Nanobody mutations at the interface with FliW

The target is the flagellar assembly factor FliW from Bacillales.

Target sequence: MNLQTKFHGEVEINEERVIHFNTGIPGFIDEKKFCILPIEETPLFVLQSVKSAETAFILTEPFSFFTDYEFDLPEEVTETLSISSDKDVAVFAILTVQEPFEKTTANLQAPVVINQKEKQGKQVILNGTSYTTKHPLITKEGK

Starting nanobody, numbered sequentially along the chain: QVQLQESGGGLVQAGGSLRLSCAASGNISSDPYMGWYRQAPGKEREFVAAIVLGVATFYADSVKGRFTISRDNAKNTVYLQMNSLKPEDTAVYYCASGNGKYWGQGTQVTVSS

Backbone model:
Amino acid sequence: MNLQTKFHGEVEINEERVIHFNTGIPGFIDEKKFCILPIEETPLFVLQSVKSAETAFILTEPFSFFTDYEFDLPEEVTETLSISSDKDVAVFAILTVQEPFEKTTANLQAPVVINQKEKQGKQVILNGTSYTTKHPLITKEGK
Amino acid sequence: QVQLQESGGGLVQAGGSLRLSCAASGNISSDPYMGWYRQAPGKEREFVAAIVLGVATFYADSVKGRFTISRDNAKNTVYLQMNSLKPEDTAVYYCASGNGKYWGQGTQVTVSS
Repeated sequence: MNLQTKFHGEVEINEERVIHFNTGIPGFIDEKKFCILPIEETPLFVLQSVKSAETAFILTEPFSFFTDYEFDLPEEVTETLSISSDKDVAVFAILTVQEPFEKTTANLQAPVVINQKEKQGKQVILNGTSYTTKHPLITKEGK
Repeated sequence: QVQLQESGGGLVQAGGSLRLSCAASGNISSDPYMGWYRQAPGKEREFVAAIVLGVATFYADSVKGRFTISRDNAKNTVYLQMNSLKPEDTAVYYCASGNGKYWGQGTQVTVSS
């Protein structure tokens, strides 16, 4: 299928790459279908709406930047996403990109969780943790 | 369609500087990725630098601290400022956009000892 994107122009994708967000994303509840497009030579990805070219989120894999990041998925999320094995689960954090890029923050409180096998995703709000929506992505101590 | 045109290559002494330019034409106003690659004779093309989302810069380890990528959005032009040039920087330098979909013709950079 041909997809109009915010950052990659027009791209051709296989329909099997479409990820279903059956409840949308908070603030975008009518956006039910997304795909993930890598930005080459970087640790960044774009969660691109299939419906709306202007609806896109910048993602990273948070474990590469926050080595202590961990959480338990609520049982209702595991059921909603039909997760049967943690090998099928991909986790992303939405970034708020800043200028300069060193000020960019990651939303660790609400990761985007994807079942890669069943092609289902959800932005999951983590309660009862100390994670926030604005964790600095790059620290000077991280070298 | 996007067309990319590099300029600014040439011959320079080791330790010298050059500034490469890549002028883009076509529908790229929202393209998040502009980058530079290089290919020396008999070698594979390798990543040099990229500017993404208009603000995020990424560099190959071999050029960090010596090369600076920047973008002029008004001119749809990306620059590569190359300082402290070394003979191993000798290569054809290619501009790329569209996340590797569009490529320029290349510009030769030759660094003499």

Every structure and every conclusion about binding below comes from computational prediction, not measurement.

Step 1. The starting nanobody serves as the baseline, the best design so far. Its CDR2 residue Ala56, which rests against target Phe101, is mutated to Trp. The model suggests that this leaves affinity lower than before, and the baseline stays. No reliable binding pose emerges, perhaps because an indole needs more room than this site offers.

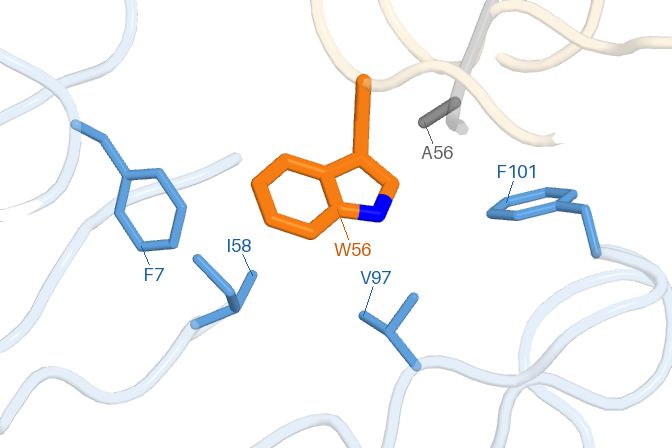
Ala56 to Trp near target Phe7, Ile58, Val97 and Phe101, with the old side chain gray, the new one orange and target residues blue. In every panel, a dashed line is a polar contact in that particular model; the text goes by what most predictions agree on, which may be fewer bonds.

Step 2. Binder Val52 (CDR2) becomes Gly, and Asn99 (CDR3) becomes Arg. The valine touches target Ile39, while the asparagine contacts target His8 and Glu40 and hydrogen-bonds to the backbone of Pro38 and Glu40. Predicted binding gets worse, so neither mutation is kept. The complex is too uncertain to interpret, though losing either the hydrophobic contact or the short amide could be responsible.

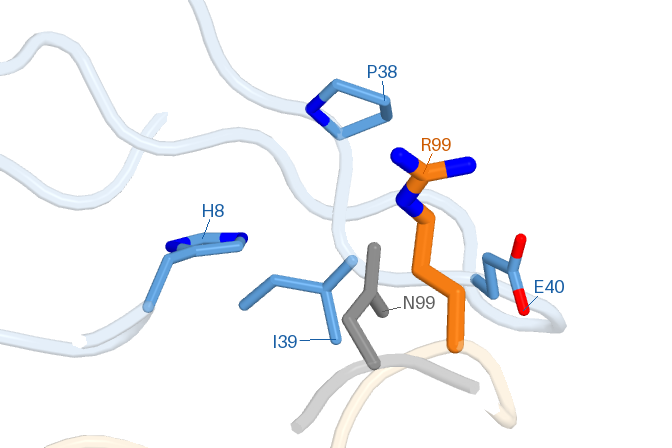
Asn99 to Arg, laid onto the earlier pose, beside target His8, Pro38, Ile39 and Glu40.

Step 3. In CDR2, Ala56 goes to Met and Phe58 to Lys. Both original residues touch target Phe101, and Phe58 also lies against target Thr42, Pro43 and Leu44. For this variant, the computed strength of binding shrinks, and it is set aside. Its placement is unresolved. A charge on this largely nonpolar patch may be costly, as may extra bulk at binder position 56.

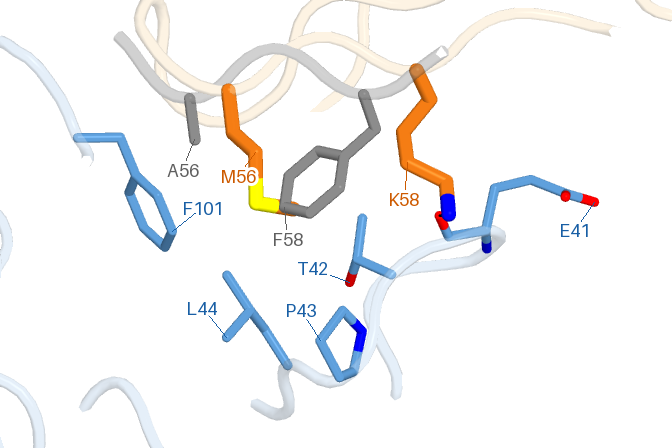
Phe58 to Lys and Ala56 to Met, with target Thr42, Pro43, Leu44 and Phe101.

Step 4. Val55 in CDR2, which contacts target Glu99, is changed to Gly. In the model, this likely disfavors complex formation, and the valine stays. No dependable pose is found. Glycine offers no side chain for packing and may also loosen the loop.

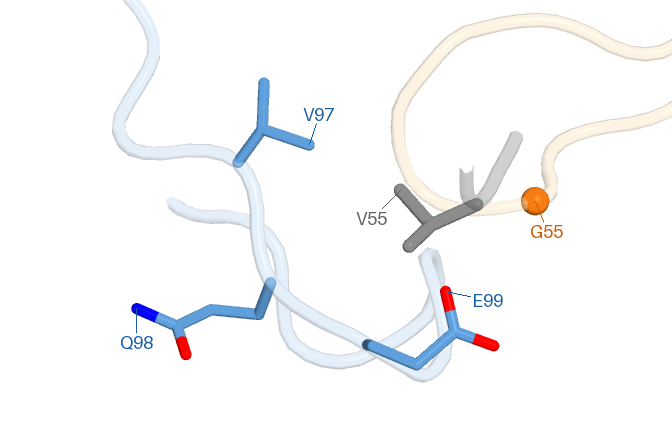
Val55 to Gly beside target Val97, Gln98 and Glu99.

Step 5. Ser30 in CDR1, which has no consistent target contact, becomes Asn, and Ala56, next to target Phe101, becomes Leu. The model suggests lower affinity than before, and both are dropped. The binding mode is again unclear. Crowding at binder position 56 would fit the earlier variants, but Asn30 may contribute.

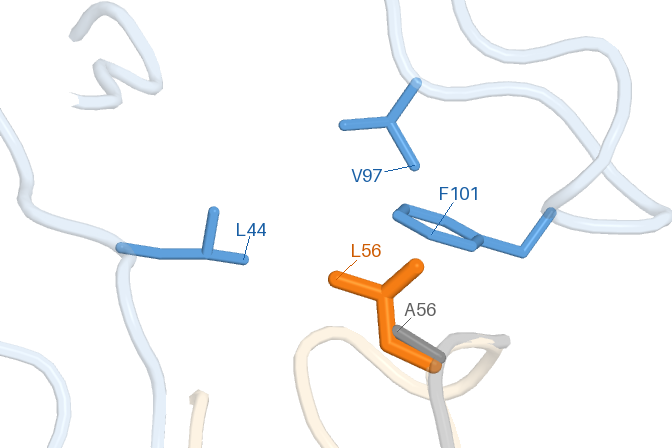
Ala56 to Leu near target Leu44, Val97 and Phe101.

Step 6. Tyr33 in CDR1, which only grazes target Ile39, Glu40 and Glu41, goes to Arg, while Ala56, against target Phe101, goes to Val. With this pair, modelled binding gets worse, and the baseline holds. There is no trustworthy pose to show whether arginine reaches the glutamates. Even valine may be too large at binder position 56, although the two effects cannot be separated.

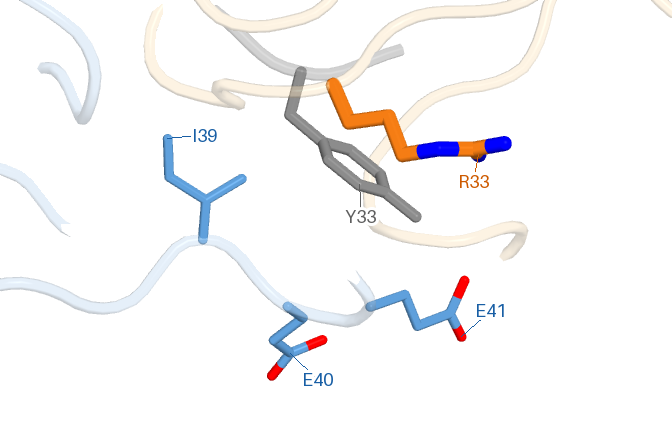
Tyr33 to Arg beside target Ile39, Glu40 and Glu41.

Step 7. Binder Phe58, which covers target Thr42, Pro43, Leu44 and Phe101, is mutated to Trp. The predicted strength of binding shrinks, so Phe58 remains. The variant cannot be placed reliably. Since tryptophan is also aromatic, the patch probably selects for ring size and shape as well.

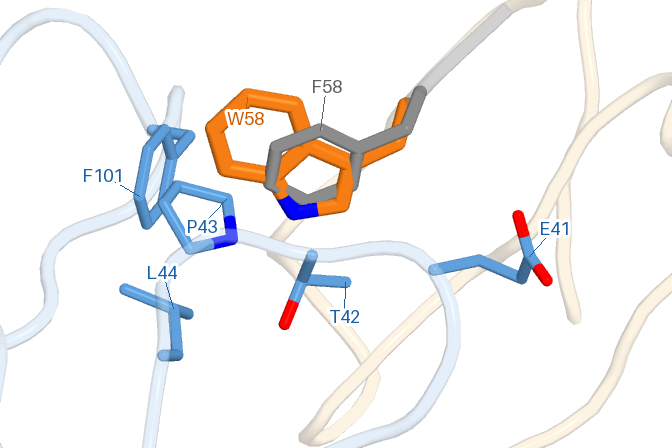
Phe58 to Trp, with target Glu41, Thr42, Pro43, Leu44 and Phe101.

Step 8. Binder Tyr33, at the fringe of target Ile39, Glu40 and Glu41, becomes Ile, and Gly98 in CDR3, without a stable contact, becomes Asn. In the model, the pair likely favors complex formation, and it enters the baseline. Ile33 packs against target Phe7 and Ile39, while Asn98 brushes target Phe7, His8 and Gly9. A compact hydrophobic side chain plausibly suits those two nonpolar residues, but neither mutation is tested alone.

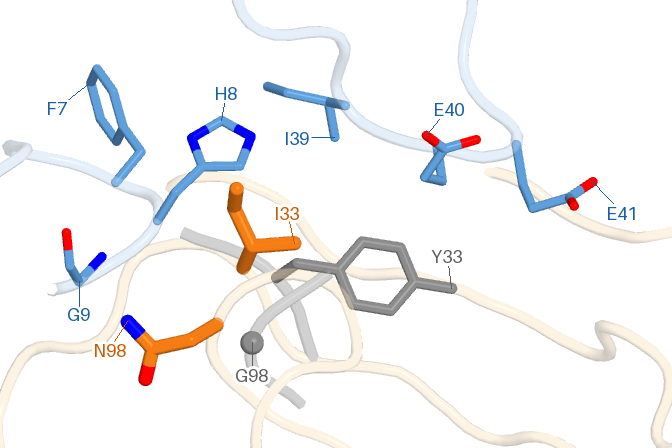
Tyr33 to Ile and Gly98 to Asn, with target Phe7, His8, Gly9 and Ile39.

Step 9. Binder Val55, touching target Glu99, goes to Phe, and Gly100 in CDR3, which makes no lasting contact, goes to Arg. The model suggests that affinity is far higher than before, and both are carried forward. Phe55 spreads over target Val97, Gln98, Glu99 and Phe101, and Arg100 forms salt bridges with target Glu40 and Glu41. Framework Tyr37 gains a hydrogen bond to target Glu41, while binder Lys101 loses one to the backbone of target Glu10. Broader packing and complementary charge may both contribute.

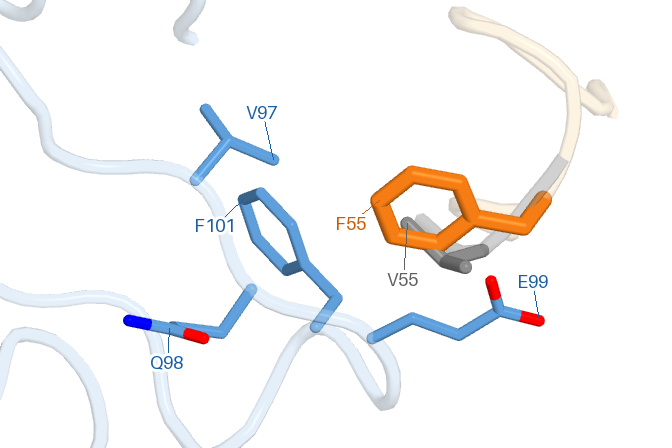
Val55 to Phe beside target Val97, Gln98, Glu99 and Phe101.

Step 10. Pro32 in CDR1, which rests on target Phe7, is mutated to Phe. Predicted binding gets better, and this variant becomes the baseline. The ring contacts target Lys6, Phe7 and Gly9, and binder Asp31 now meets Lys6 and Phe7 as well, though it sits near the like charge of target Glu54. Wider coverage of this target loop apparently outweighs the loss of contact between target Phe101 and binder Phe55 and Ala56.

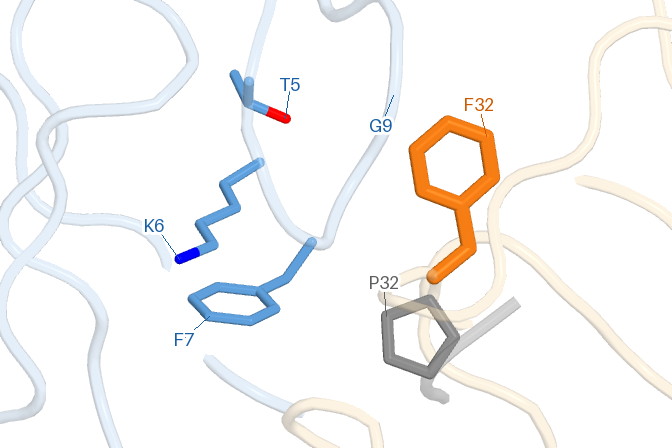
Pro32 to Phe, with target Thr5, Lys6, Phe7 and Gly9.

Step 11. Binder Phe55, lying along target Val97, Gln98 and Glu99, becomes Leu. Binder Asn99, which touches target His8 and bonds to the backbone of Pro38 and Glu40, becomes Asp. For this variant, the computed strength of binding shrinks sharply, and the baseline stands. Leu55 misses target Gln98. Asp99 gains a hydrogen bond to target His8 but loses the one to Pro38 and brings negative charge close to Glu40. Repulsion and reduced packing are both plausible causes.

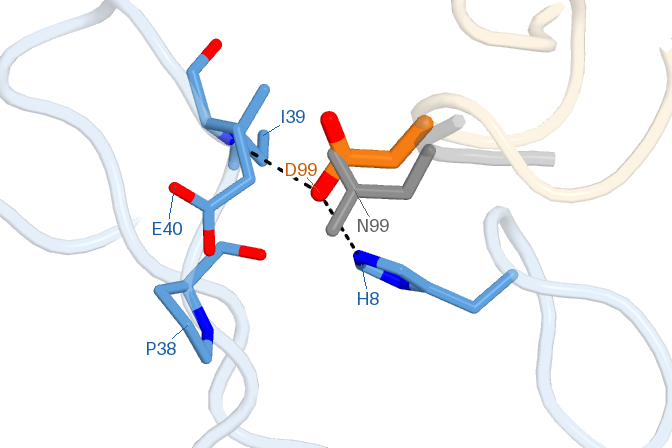
Asn99 to Asp near target His8, Pro38, Ile39 and Glu40.

Step 12. Binder Phe55, on target Val97 to Glu99, again goes to Leu, now with Arg100 to Ile. The arginine packs against target Glu40 and pairs with Glu41. The combination is predicted to strongly disfavor complex formation and is discarded. Ile100 still touches target Glu40 but cannot form a salt bridge. As in step 11, Leu55 misses target Gln98, and binder Asp31 and Phe32 leave target Lys6. The shared leucine is suspect, but the lost charge could matter as much.

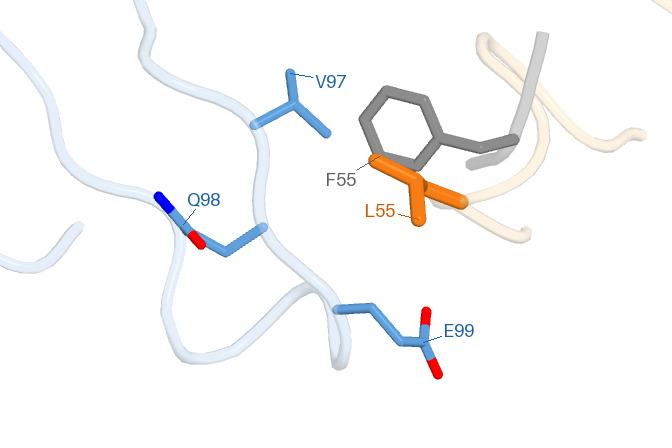
Phe55 to Leu beside target Val97, Gln98 and Glu99.

Step 13. Asp31 in CDR1, which touches target Lys6 and Phe7 and lies near Glu54, is changed to Lys. The model suggests that affinity remains about where it was, so Asp31 is retained. Lys31 finds no steady partner, binder Phe32 loses target Lys6 and Gly9, and binder Ile33 loses a backbone hydrogen bond to target Phe7. Relief of repulsion and renewed CDR2 contact with target Phe101 may offset these losses.

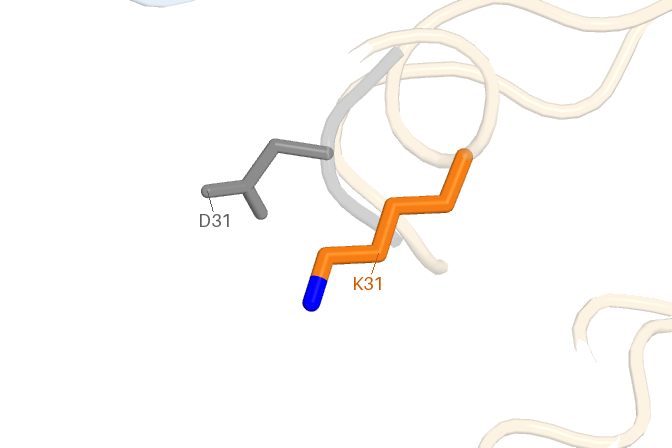
Asp31 to Lys, with the old binder laid onto the new pose and no target residue close enough to draw.

Step 14. In CDR2, Val52, on target Ile39, becomes Lys, and Leu53, against target Phe7, Ile58 and Val97, becomes Phe. Modelled binding gets much worse, and neither is adopted. Lys52 reaches target Thr42 and hydrogen-bonds to the Glu40 backbone, while Phe53 adds target Ile39 and Leu44. However, binder Ile33 loses target His8 and Ile39, and binder Phe58 loses target Leu44. The larger side chains seem to displace their neighbours, and the lysine may be costly to bury.

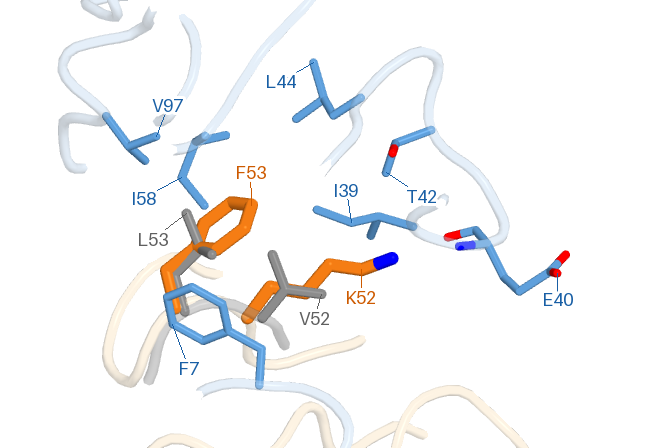
Leu53 to Phe and Val52 to Lys, with target Phe7, Ile39, Glu40, Leu44, Ile58 and Val97.

Step 15. Binder Leu53, contacting target Phe7, Ile58 and Val97, goes to Pro, and Arg100, paired with target Glu41, reverts to Gly. The predicted strength of binding shrinks greatly, leaving the baseline unchanged. Pro53 only skims target Phe7, Gly100 has no stable contact, and binder Asp31 and Phe32 lose Phe7. Removing both hydrophobic packing and a salt bridge probably explains the decline, in unknown proportions.

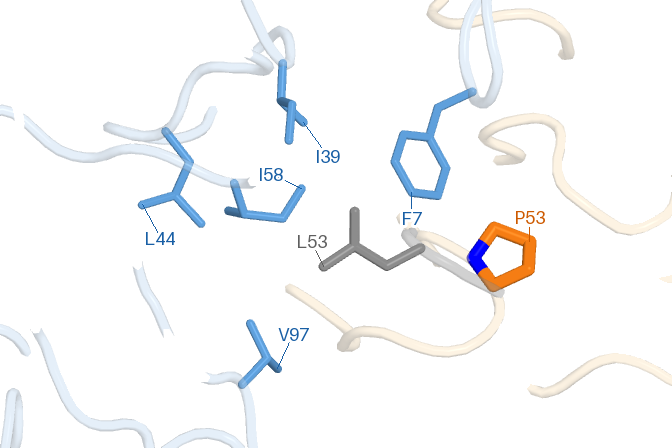
Leu53 to Pro near target Phe7, Ile39, Leu44, Ile58 and Val97.

The best design comes from step 10 and carries Pro32 to Phe, Tyr33 to Ile, Val55 to Phe, Gly98 to Asn and Gly100 to Arg. It is predicted to bind far better than the starting nanobody, with a confidently modelled interface.

Final sequence: QVQLQESGGGLVQAGGSLRLSCAASGNISSDFIMGWYRQAPGKEREFVAAIVLGFATFYADSVKGRFTISRDNAKNTVYLQMNSLKPEDTAVYYCASNNRKYWGQGTQVTVSS

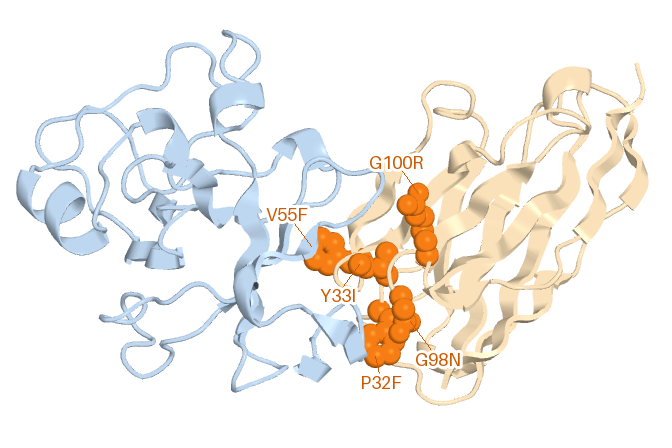
The final complex, with the target pale blue, the binder pale orange and side chains that differ from the start as orange spheres.

The predictions favor closely fitted hydrophobic side chains around target Phe7 and Ile39, supplied by binder Phe32, Ile33, Val52 and Leu53. They also favor phenylalanine at binder position 55, along target Val97 to Glu99, and at position 58, over target Thr42 to Leu44 and Phe101. At the target's acidic Glu40 and Glu41, they favor a neutral amide at binder position 99 for backbone hydrogen bonds and arginine at position 100 for a salt bridge, supported by framework Tyr37 and Phe47.

The models argue against glycine at binder position 55, and tryptophan at 56 or 58. Evidence from paired mutations also cautions against other residues larger than alanine at 56, extra bulk at 52 and 53, proline at 53, leucine at 55, an acid at 99 and loss of the positive charge at 100.